# Design review: a minibinder against aminopyrimidine aminohydrolase

The target was aminopyrimidine aminohydrolase from Bacillales.

Target sequence: MSFTQYLREKADSIWQANHKHPFVQEIGSGTLDIEAFKYYMKQDYLYLIEYSRVFALGAVKAPDLETMAIFSNYLQSTLNEEMALHRSYAKRLGISEEELENEEPAATTLSYSSYMISEAQKGSLAHLIAAILPCAWSYAEIGQTLATIPGAMDHPNYGEWVQMYQSEEFAEIANWLKQQLDSLTASVNEKEKEQLEAIFIRSSQFEYLFWEMSYQQRSWT

Starting minibinder: MIFLLLRKAIQKISGSGERDLYRLRNGGLYLVEKPDGDSYLIDLRRNPESTSTNPLDVDARYNIEIRRLTPEEVAEIKRRYLGQ

Predicted starting complex, target first:
């Protein structure tokens, strides 16, 4: 059993809670309150900015030129292509560029992004990947699950979200990160594996809190 | 990596300035719209015979098609895929 398979098993209860969260299920059924989804889109925009900073730190921590180039390209793709797709989608939902650019981070958004950056800065490349892997991997898992619901990918408001995260191209991000983490942990001691597990679980918990923040449209209270 | 591939495809498109980017369907179909220039349809399909897992090995992993669009074609794409 690979280390990332072990991590997925250890996180199973919180990942099942993520799958069953009303926000996620209501994207699939098309019944989510559009104002909750618009709130999510604005907070997710802020999250993506900070997520891109972690890719920059990945390039700094890369052990060879190939890995450095891959993280650098992820940074560029996030800043340019993913952010452009996000702005385009937001615009079609009625979110202005001004609203998106002026959004303030909610407590959960700030805490999660700060946690990712802190773990990415102070640890090894393995610690960095453990912090960001739940985001990439759980979204791919959720997207693939929701895509099996009839009509989910065709919904006028939520279909684009499902199409994005069920895609092979998105799953490849998680797969590459899993391969890197499995390789980096082939010779690490049990203390380090315990630290990586704790990070993976905590980021998975932040994924849940992000759904809850979005569903309740909760800022600082 | 599809975003790496999408970035590489967009870099082949002539001109500078802002671009609006739209995802059109499952399977890597994108509209690139330049306010003061040409628009393009990008079709990024995974090569089903490729076994490569290297994100930088884009040409082996994907079939890339780029087609310039007329304003009439852009309007039709927006109507068909973006709810116009």
């Amino acid at each position: 059993m690979s280390f990332t398979q072990y991590l997925r098993e250890k996180a199973d209860s919180i990942w099942q809670a993520n799958h069953k969260h009303p926000f996620v299920q209501e994207i699939g059924s098309g019944t989510l309150d559009i104002e909750a989804f618009k709130y999510y889109m604005k907070q997710d925009y802020l999250y993506l900015i900070e997520y891109s900073r972690v890719f920059a730190l990945g390039a700094v921590k890369a052990p060879d030129l190939e890995t450095m180039a891959i993280f650098s390209n992820y940074l560029q793709s996030t800043l340019n292509e993913e952010m452009a797709l996000h702005r385009s989608y937001a615009k079609r939902l009625g979110i202005s560029e001004e609203e998106l650019e002026n959004e303030e981070p909610a407590a959960t958004t700030l805490s999660y992004s700060s946690y990712m950056i802190s773990e990415a800065q102070k640890g090894s490349l393995a610690h960095l990947i453990a912090a960001i892997l739940p985001c990439a991997w759980s979204y791919a898992e959720i997207g693939q699950t929701l895509a099996t619901i009839p009509g989910a990918m065709d919904h006028p408001n939520y279909g684009e979200w499902v199409q994005m995260y069920q895609s092979e191209e998105f799953a490849e991000i998680a797969n590459w990160l899993k391969q890197q983490l499995d390789s980096l942990t082939a010779s690490v001691n049990e203390k380090e594996k315990e630290q990586l597990e704790a990070i993976f679980i905590r980021s998975s918990q932040f994924e849940y809190l992000f759904w809850e923040m979005s569903y309740q449209q909760r800022s600082w209270t | 990596m599809i975003f790496l591939l999408l970035r590489k495809a967009i870099q082949k498109i002539s001109g500078s300035g802002e671009r609006d980017l739209y995802r059109l369907r499952n399977g890597g179909l994108y509209l690139v719209e330049k306010p003061d220039g040409d628009s393009y349809l990008i079709d990024l399909r995974r090569n089903p015979e490729s076994t490569s897992t290297n994100p930088l090995d884009v040409d082996a992993r994907y079939n890339i098609e780029i087609r310039r669009l007329t304003p009439e074609e852009v309007a039709e794409i927006k109507r068909r895929y973006l709810g116009q």

All structures and binding outcomes here are predictions from modelled interfaces, not measurements.

## Round 1: R23Q + P55I

For the R23Q + P55I variant, predicted binding weakened, so the starting design remained the template. Binder R23 had rested against target M164, and binder P55 against target I70 and W176. The variant could not be placed reliably, leaving either mutation a possible cause.

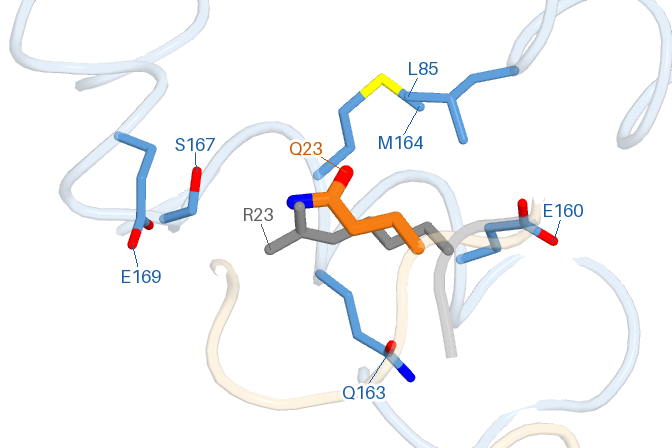
R23Q, with the old side chain gray, the new one orange, and target residues including L85, E160 and M164 blue. Throughout, dashed lines are the polar contacts of just the one model drawn; a bond that most other predictions lack is treated as absent in the text.

## Round 2: N54S

The binder with N54S was expected to bind about as avidly as the template, which was retained. The shorter serine gave up a hydrogen bond to target E66, while binder L56 gained contact with that glutamate, perhaps offsetting the loss.

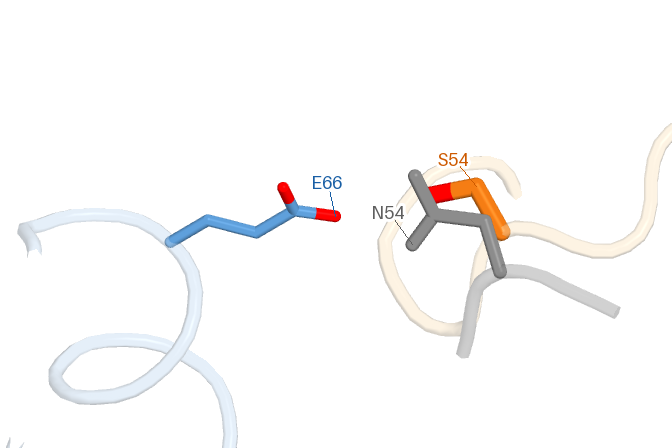
N54S beside target E66.

## Round 3: L4R + K8R + S16N

With L4R + K8R + S16N, the binder ended up binding worse in the prediction, and the set was dropped. Binder L4 had lain against target N73 and Y74, whereas the other two positions had no stable contact. Without a dependable model of the complex, the cause stayed unclear.

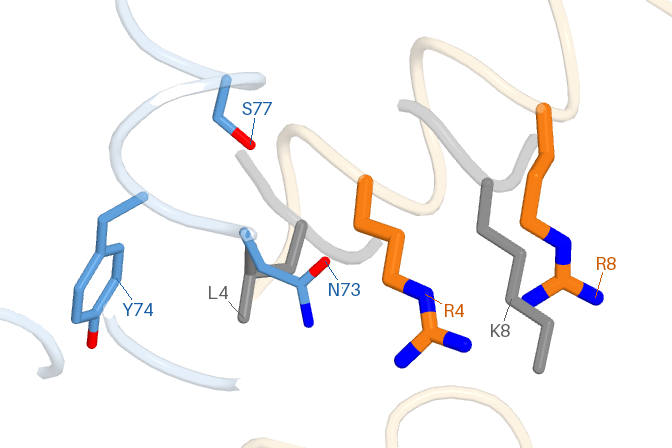
L4R + K8R with target N73, Y74 and S77.

## Round 4: L5A

Set against the template, the L5A variant showed far superior predicted binding and replaced it. Neither residue at this position in the first helix held a contact with the target. Elsewhere, binder M1 gained packing on target I70, and binder R7 a hydrogen bond to target S77. Binder F3 lost its backbone bond to S77, while the binder's N54 and P55 let go of target E66 and W176, respectively. The smaller alanine may have let the helix settle differently, an indirect effect.

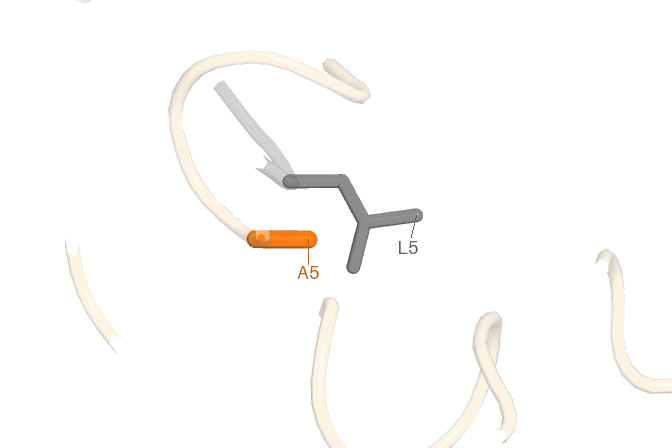
L5A, with no target residue near enough to draw.

## Round 5: L6I + G15S + N54S

Here L6I + G15S + N54S lowered predicted binding and was discarded. Binder I6 met target E81 as leucine had, binder S15 made no lasting contact, and binder S54 only grazed target E66. Packing increased elsewhere, so the contacts did not explain the decline.

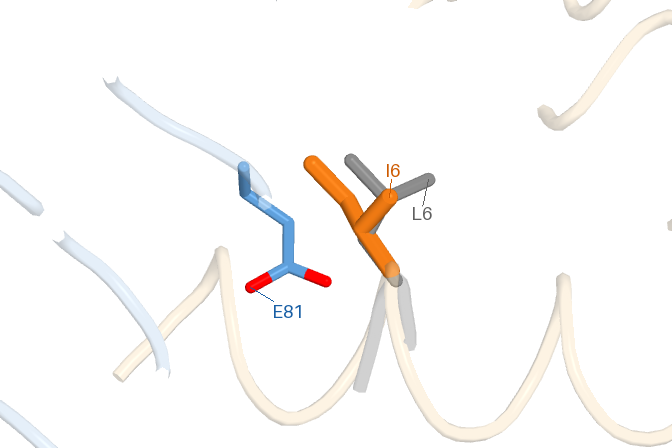
L6I beside target E81.

## Round 6: Y22E + L24H + R46K

For Y22E + L24H + R46K, computed binding strength fell sharply, and the template stood. The original residues had only brushed the target, and the variant found no convincing placement. All three positions lay in binder strands, so a disturbed sheet was one possible explanation.

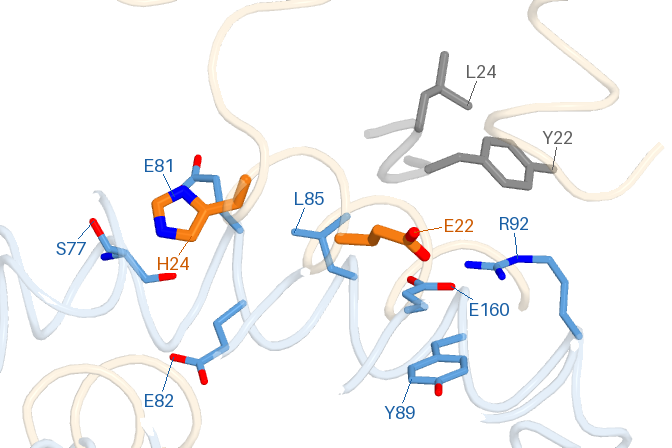
Y22E + L24H laid onto the earlier design's pose, with target residues including L85, Y89 and R92.

## Round 7: R19Y + L44V

The binder with R19Y + L44V was predicted to bind more avidly and became the template. Its new loop tyrosine lightly touched target N80 and E81, where arginine had made no regular contact, while strand position 44 stayed off the interface. Binder M1, Y22 and L82 gained packing against target N73, S88 and R92, respectively. The benefit may have been spread across the site, and neither mutation was tested alone.

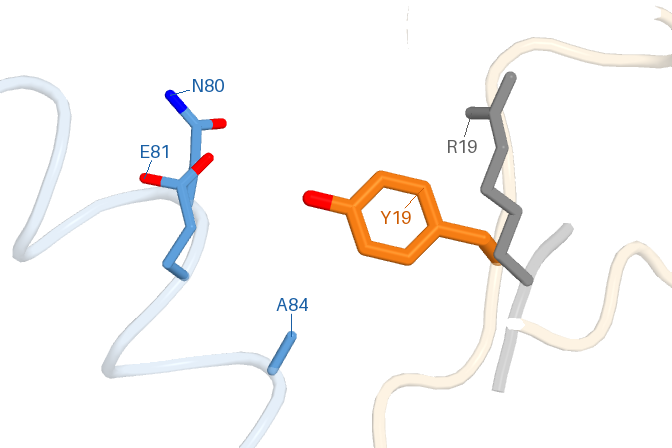
R19Y with target N80, E81 and A84.

## Round 8: M1Y + F3R + R25Y

As for M1Y + F3R + R25Y, modelled binding ended up far worse, and the set was rejected. Binder M1 had nestled against target I70, N73 and Y74, with a backbone hydrogen bond to E172; tyrosine merely skimmed them. Binder R3 formed a salt bridge with target E82 but lacked phenylalanine's packing on L85. Those losses plausibly outweighed the new contacts of binder Y25 with target M153 and Q163.

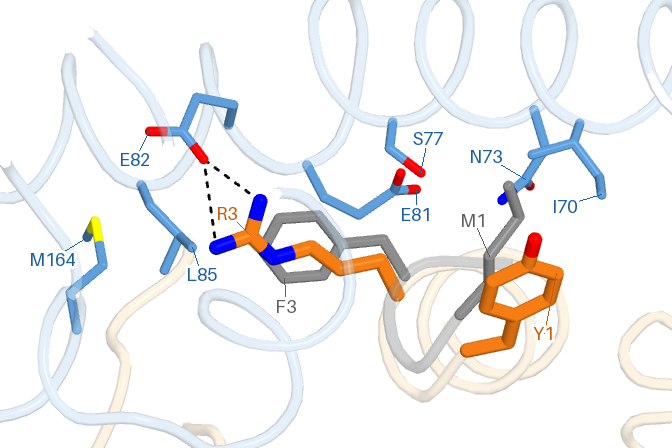
M1Y + F3R with target residues including I70, N73, E82 and L85.

## Round 9: R7D

Compared with the template, R7D was far inferior in predicted binding and was not kept. The binder's arginine had hydrogen-bonded to target N73 and S77 and formed a salt bridge with E81. Aspartate bonded to target Q76 instead and put a negative charge beside E81. Trading attraction for repulsion likely drove much of the loss, and binder M1 also slipped off target I70 and N73.

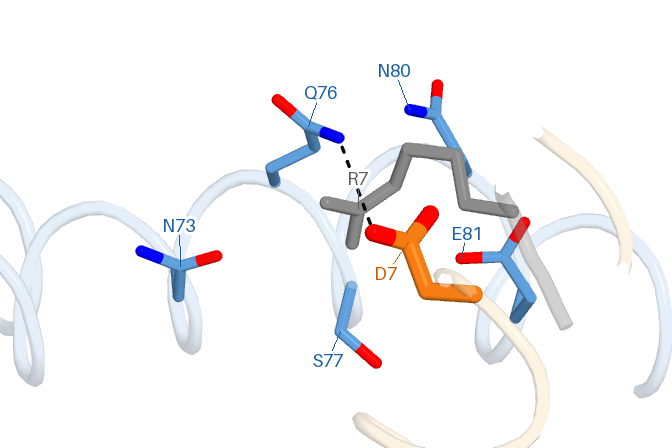
R7D with target N73, Q76, S77, N80 and E81.

## Round 10: Y19F + R46K

Here Y19F + R46K reduced computed binding, leaving the template unchanged. Without its hydroxyl, binder residue 19 lost its light touch on target N80 and E81. Binder K46 preserved arginine's salt bridges to target E168 and E172. Either the missing hydroxyl or lysine's different geometry could have mattered.

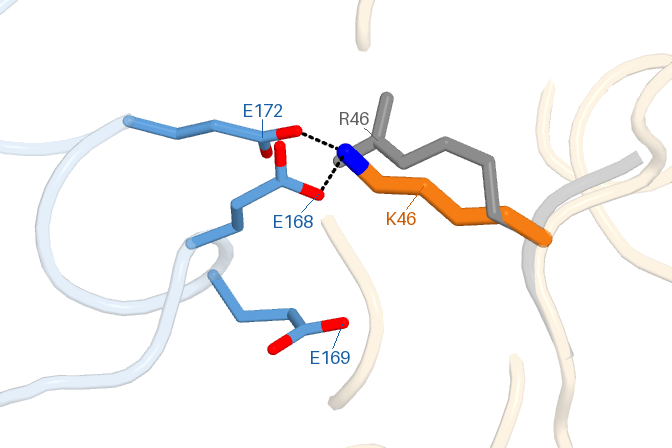
R46K with target E168, E169 and E172.

## Round 11: I2S + L4R + R7V

For I2S + L4R + R7V, predicted binding strength dropped steeply, and the template stayed. Binder I2 and L4 had leaned on target E169 and N73, respectively. No trustworthy pose emerged, but valine could not supply the polar bonds of binder R7. That fitted the R7D result without isolating the cause.

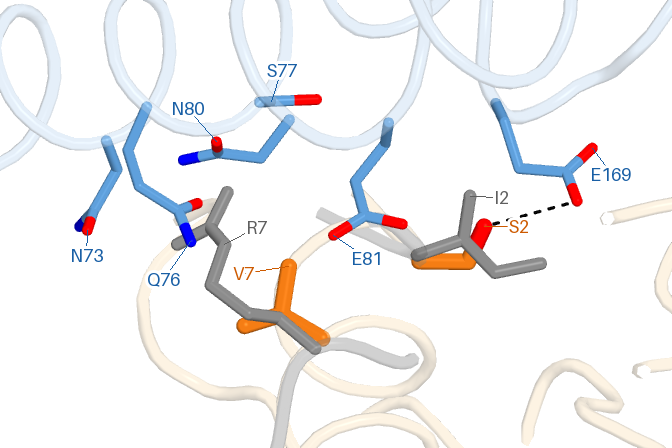
I2S + R7V with target residues including N73, S77, E81 and E169.

## Round 12: Q11E + E18K + I64V

The binder with Q11E + E18K + I64V was expected to bind more avidly and was adopted as the template. None of these helix, loop and strand positions engaged the target consistently, before or after. Binder N26 gained packing against target Q163, but the contacts otherwise left the improvement unexplained.

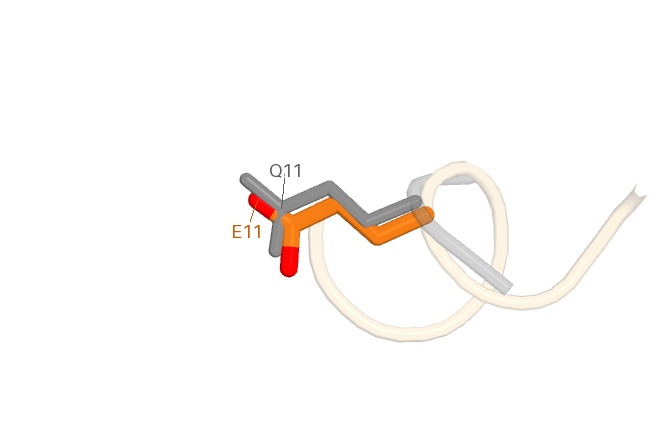
Q11E, with no target residue within drawing range.

## Round 13: I2V + L21K + Y22F

With I2V + L21K + Y22F, predicted binding came out far worse, and the mutations were dropped. Binder L21 had sat against target E81, A84 and L85, with a backbone hydrogen bond to S88. Binder I2 and Y22 had touched target E169 and S88, respectively. Lysine may have suited the nonpolar A84 and L85 poorly, though there was no reliable pose to check.

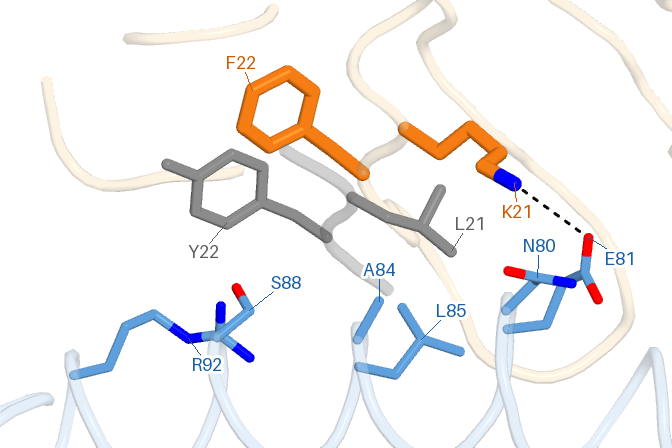
L21K + Y22F with target residues including E81, A84, L85 and S88.

## Round 14: L4R + Y30F + L82F

Set against the template, L4R + Y30F + L82F was about equal in predicted binding and was not adopted. Binder R4 kept the packing on target N73 and added a hydrogen bond. Binder F30 lost tyrosine's contact with target L85, while binder F82 met target R92 as leucine had. Gains and losses may have cancelled, which cautioned against blaming L4R alone for rounds 3 and 11.

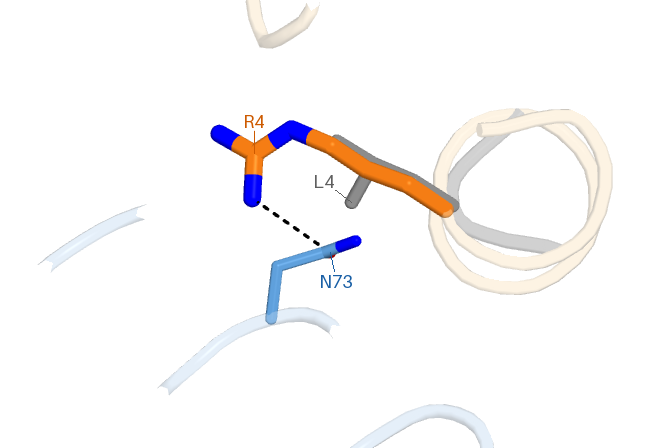
L4R beside target N73.

## Round 15: F3K + Y22Q

Here F3K + Y22Q greatly lowered modelled binding and was rejected. Binder K3 made salt bridges to target E82 and E169 but no longer reached L85. Binder residue 22 exchanged packing on target S88 for a hydrogen bond to R92. As with F3R, pairing charges seemed a poor substitute for the ring's broad packing surface.

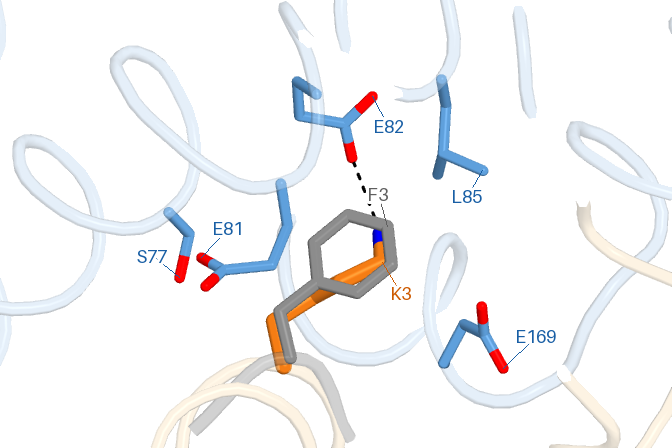
F3K with target S77, E81, E82, L85 and E169.

## Round 16: F3S + Y22M + Y62K

For F3S + Y22M + Y62K, expected binding strength shrank greatly, so the template held. Binder S3 hydrogen-bonded to target E169 but abandoned S77, E81, E82 and L85. Binder M22 shifted onto target R92, and binder K62 formed a salt bridge with target E172, to which binder M1 lost its backbone bond. Losing F3 was again a likely cause, though it was never mutated alone.

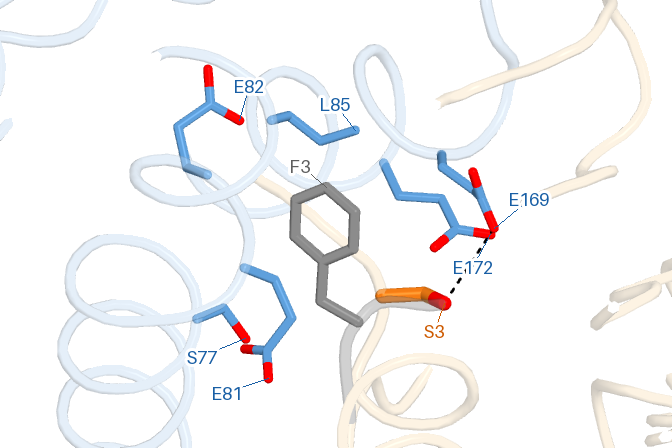
F3S with target residues including S77, E82, L85 and E169.

## Round 17: K12A

The binder with K12A was predicted to bind about as avidly as the template, which was kept. Neither side chain at this helix position made a persistent target contact, suggesting that the lysine contributed little.

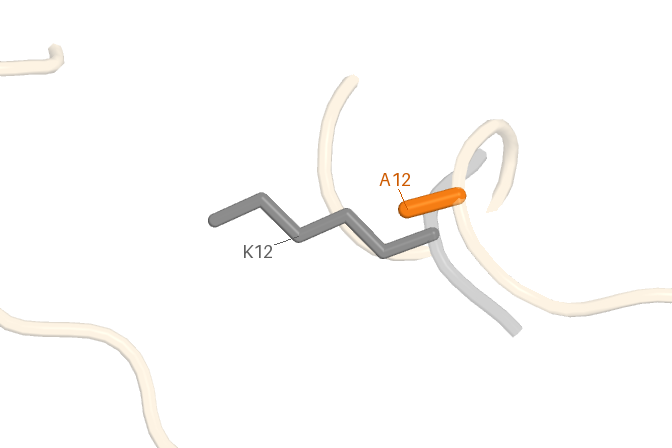
K12A, with no target residue close enough to show.

## The final design and what the predictions favored

The best design came from round 12 and carried L5A + Q11E + E18K + R19Y + L44V + I64V. It had a confidently modelled interface and was predicted to bind far better than the start.

Final sequence: MIFLALRKAIEKISGSGKYDLYRLRNGGLYLVEKPDGDSYLIDVRRNPESTSTNPLDVDARYNVEIRRLTPEEVAEIKRRYLGQ

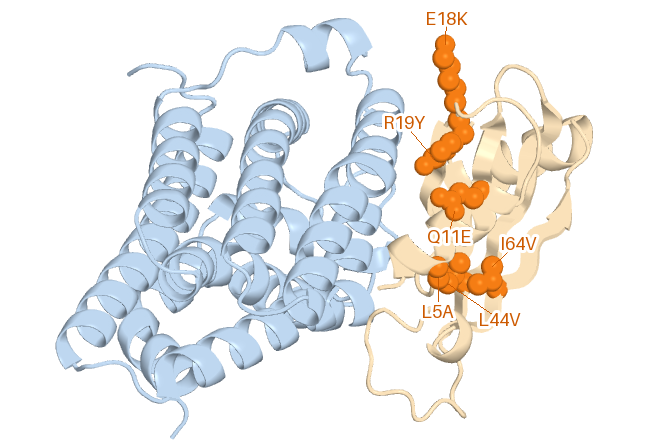
The final complex, with the target pale blue, the binder pale orange and side chains that differ from the start as orange spheres.

The predictions favored preserving the main contacts and varying positions outside them. The clearest gain came from a small residue, alanine, at binder position 5.

On this helical, acidic site, they favored arginine at binder position 7, pairing with target E81 and bonding to N73 and S77. Combined mutations also pointed to nonpolar binder side chains: M1 against target I70 and Y74, aromatic F3 against target L85 and its neighbors, and L21 against target A84 and L85. Binder R46 and R61 added salt bridges to target E172, while binder P55 and L56 covered target I70.

The predictions argued against an acidic residue at binder position 7 and, less directly, against charged or small polar residues at position 3, tyrosine at 1 and lysine at 21. Despite the target's many glutamates, new salt bridges did not rescue variants that gave up this nonpolar packing.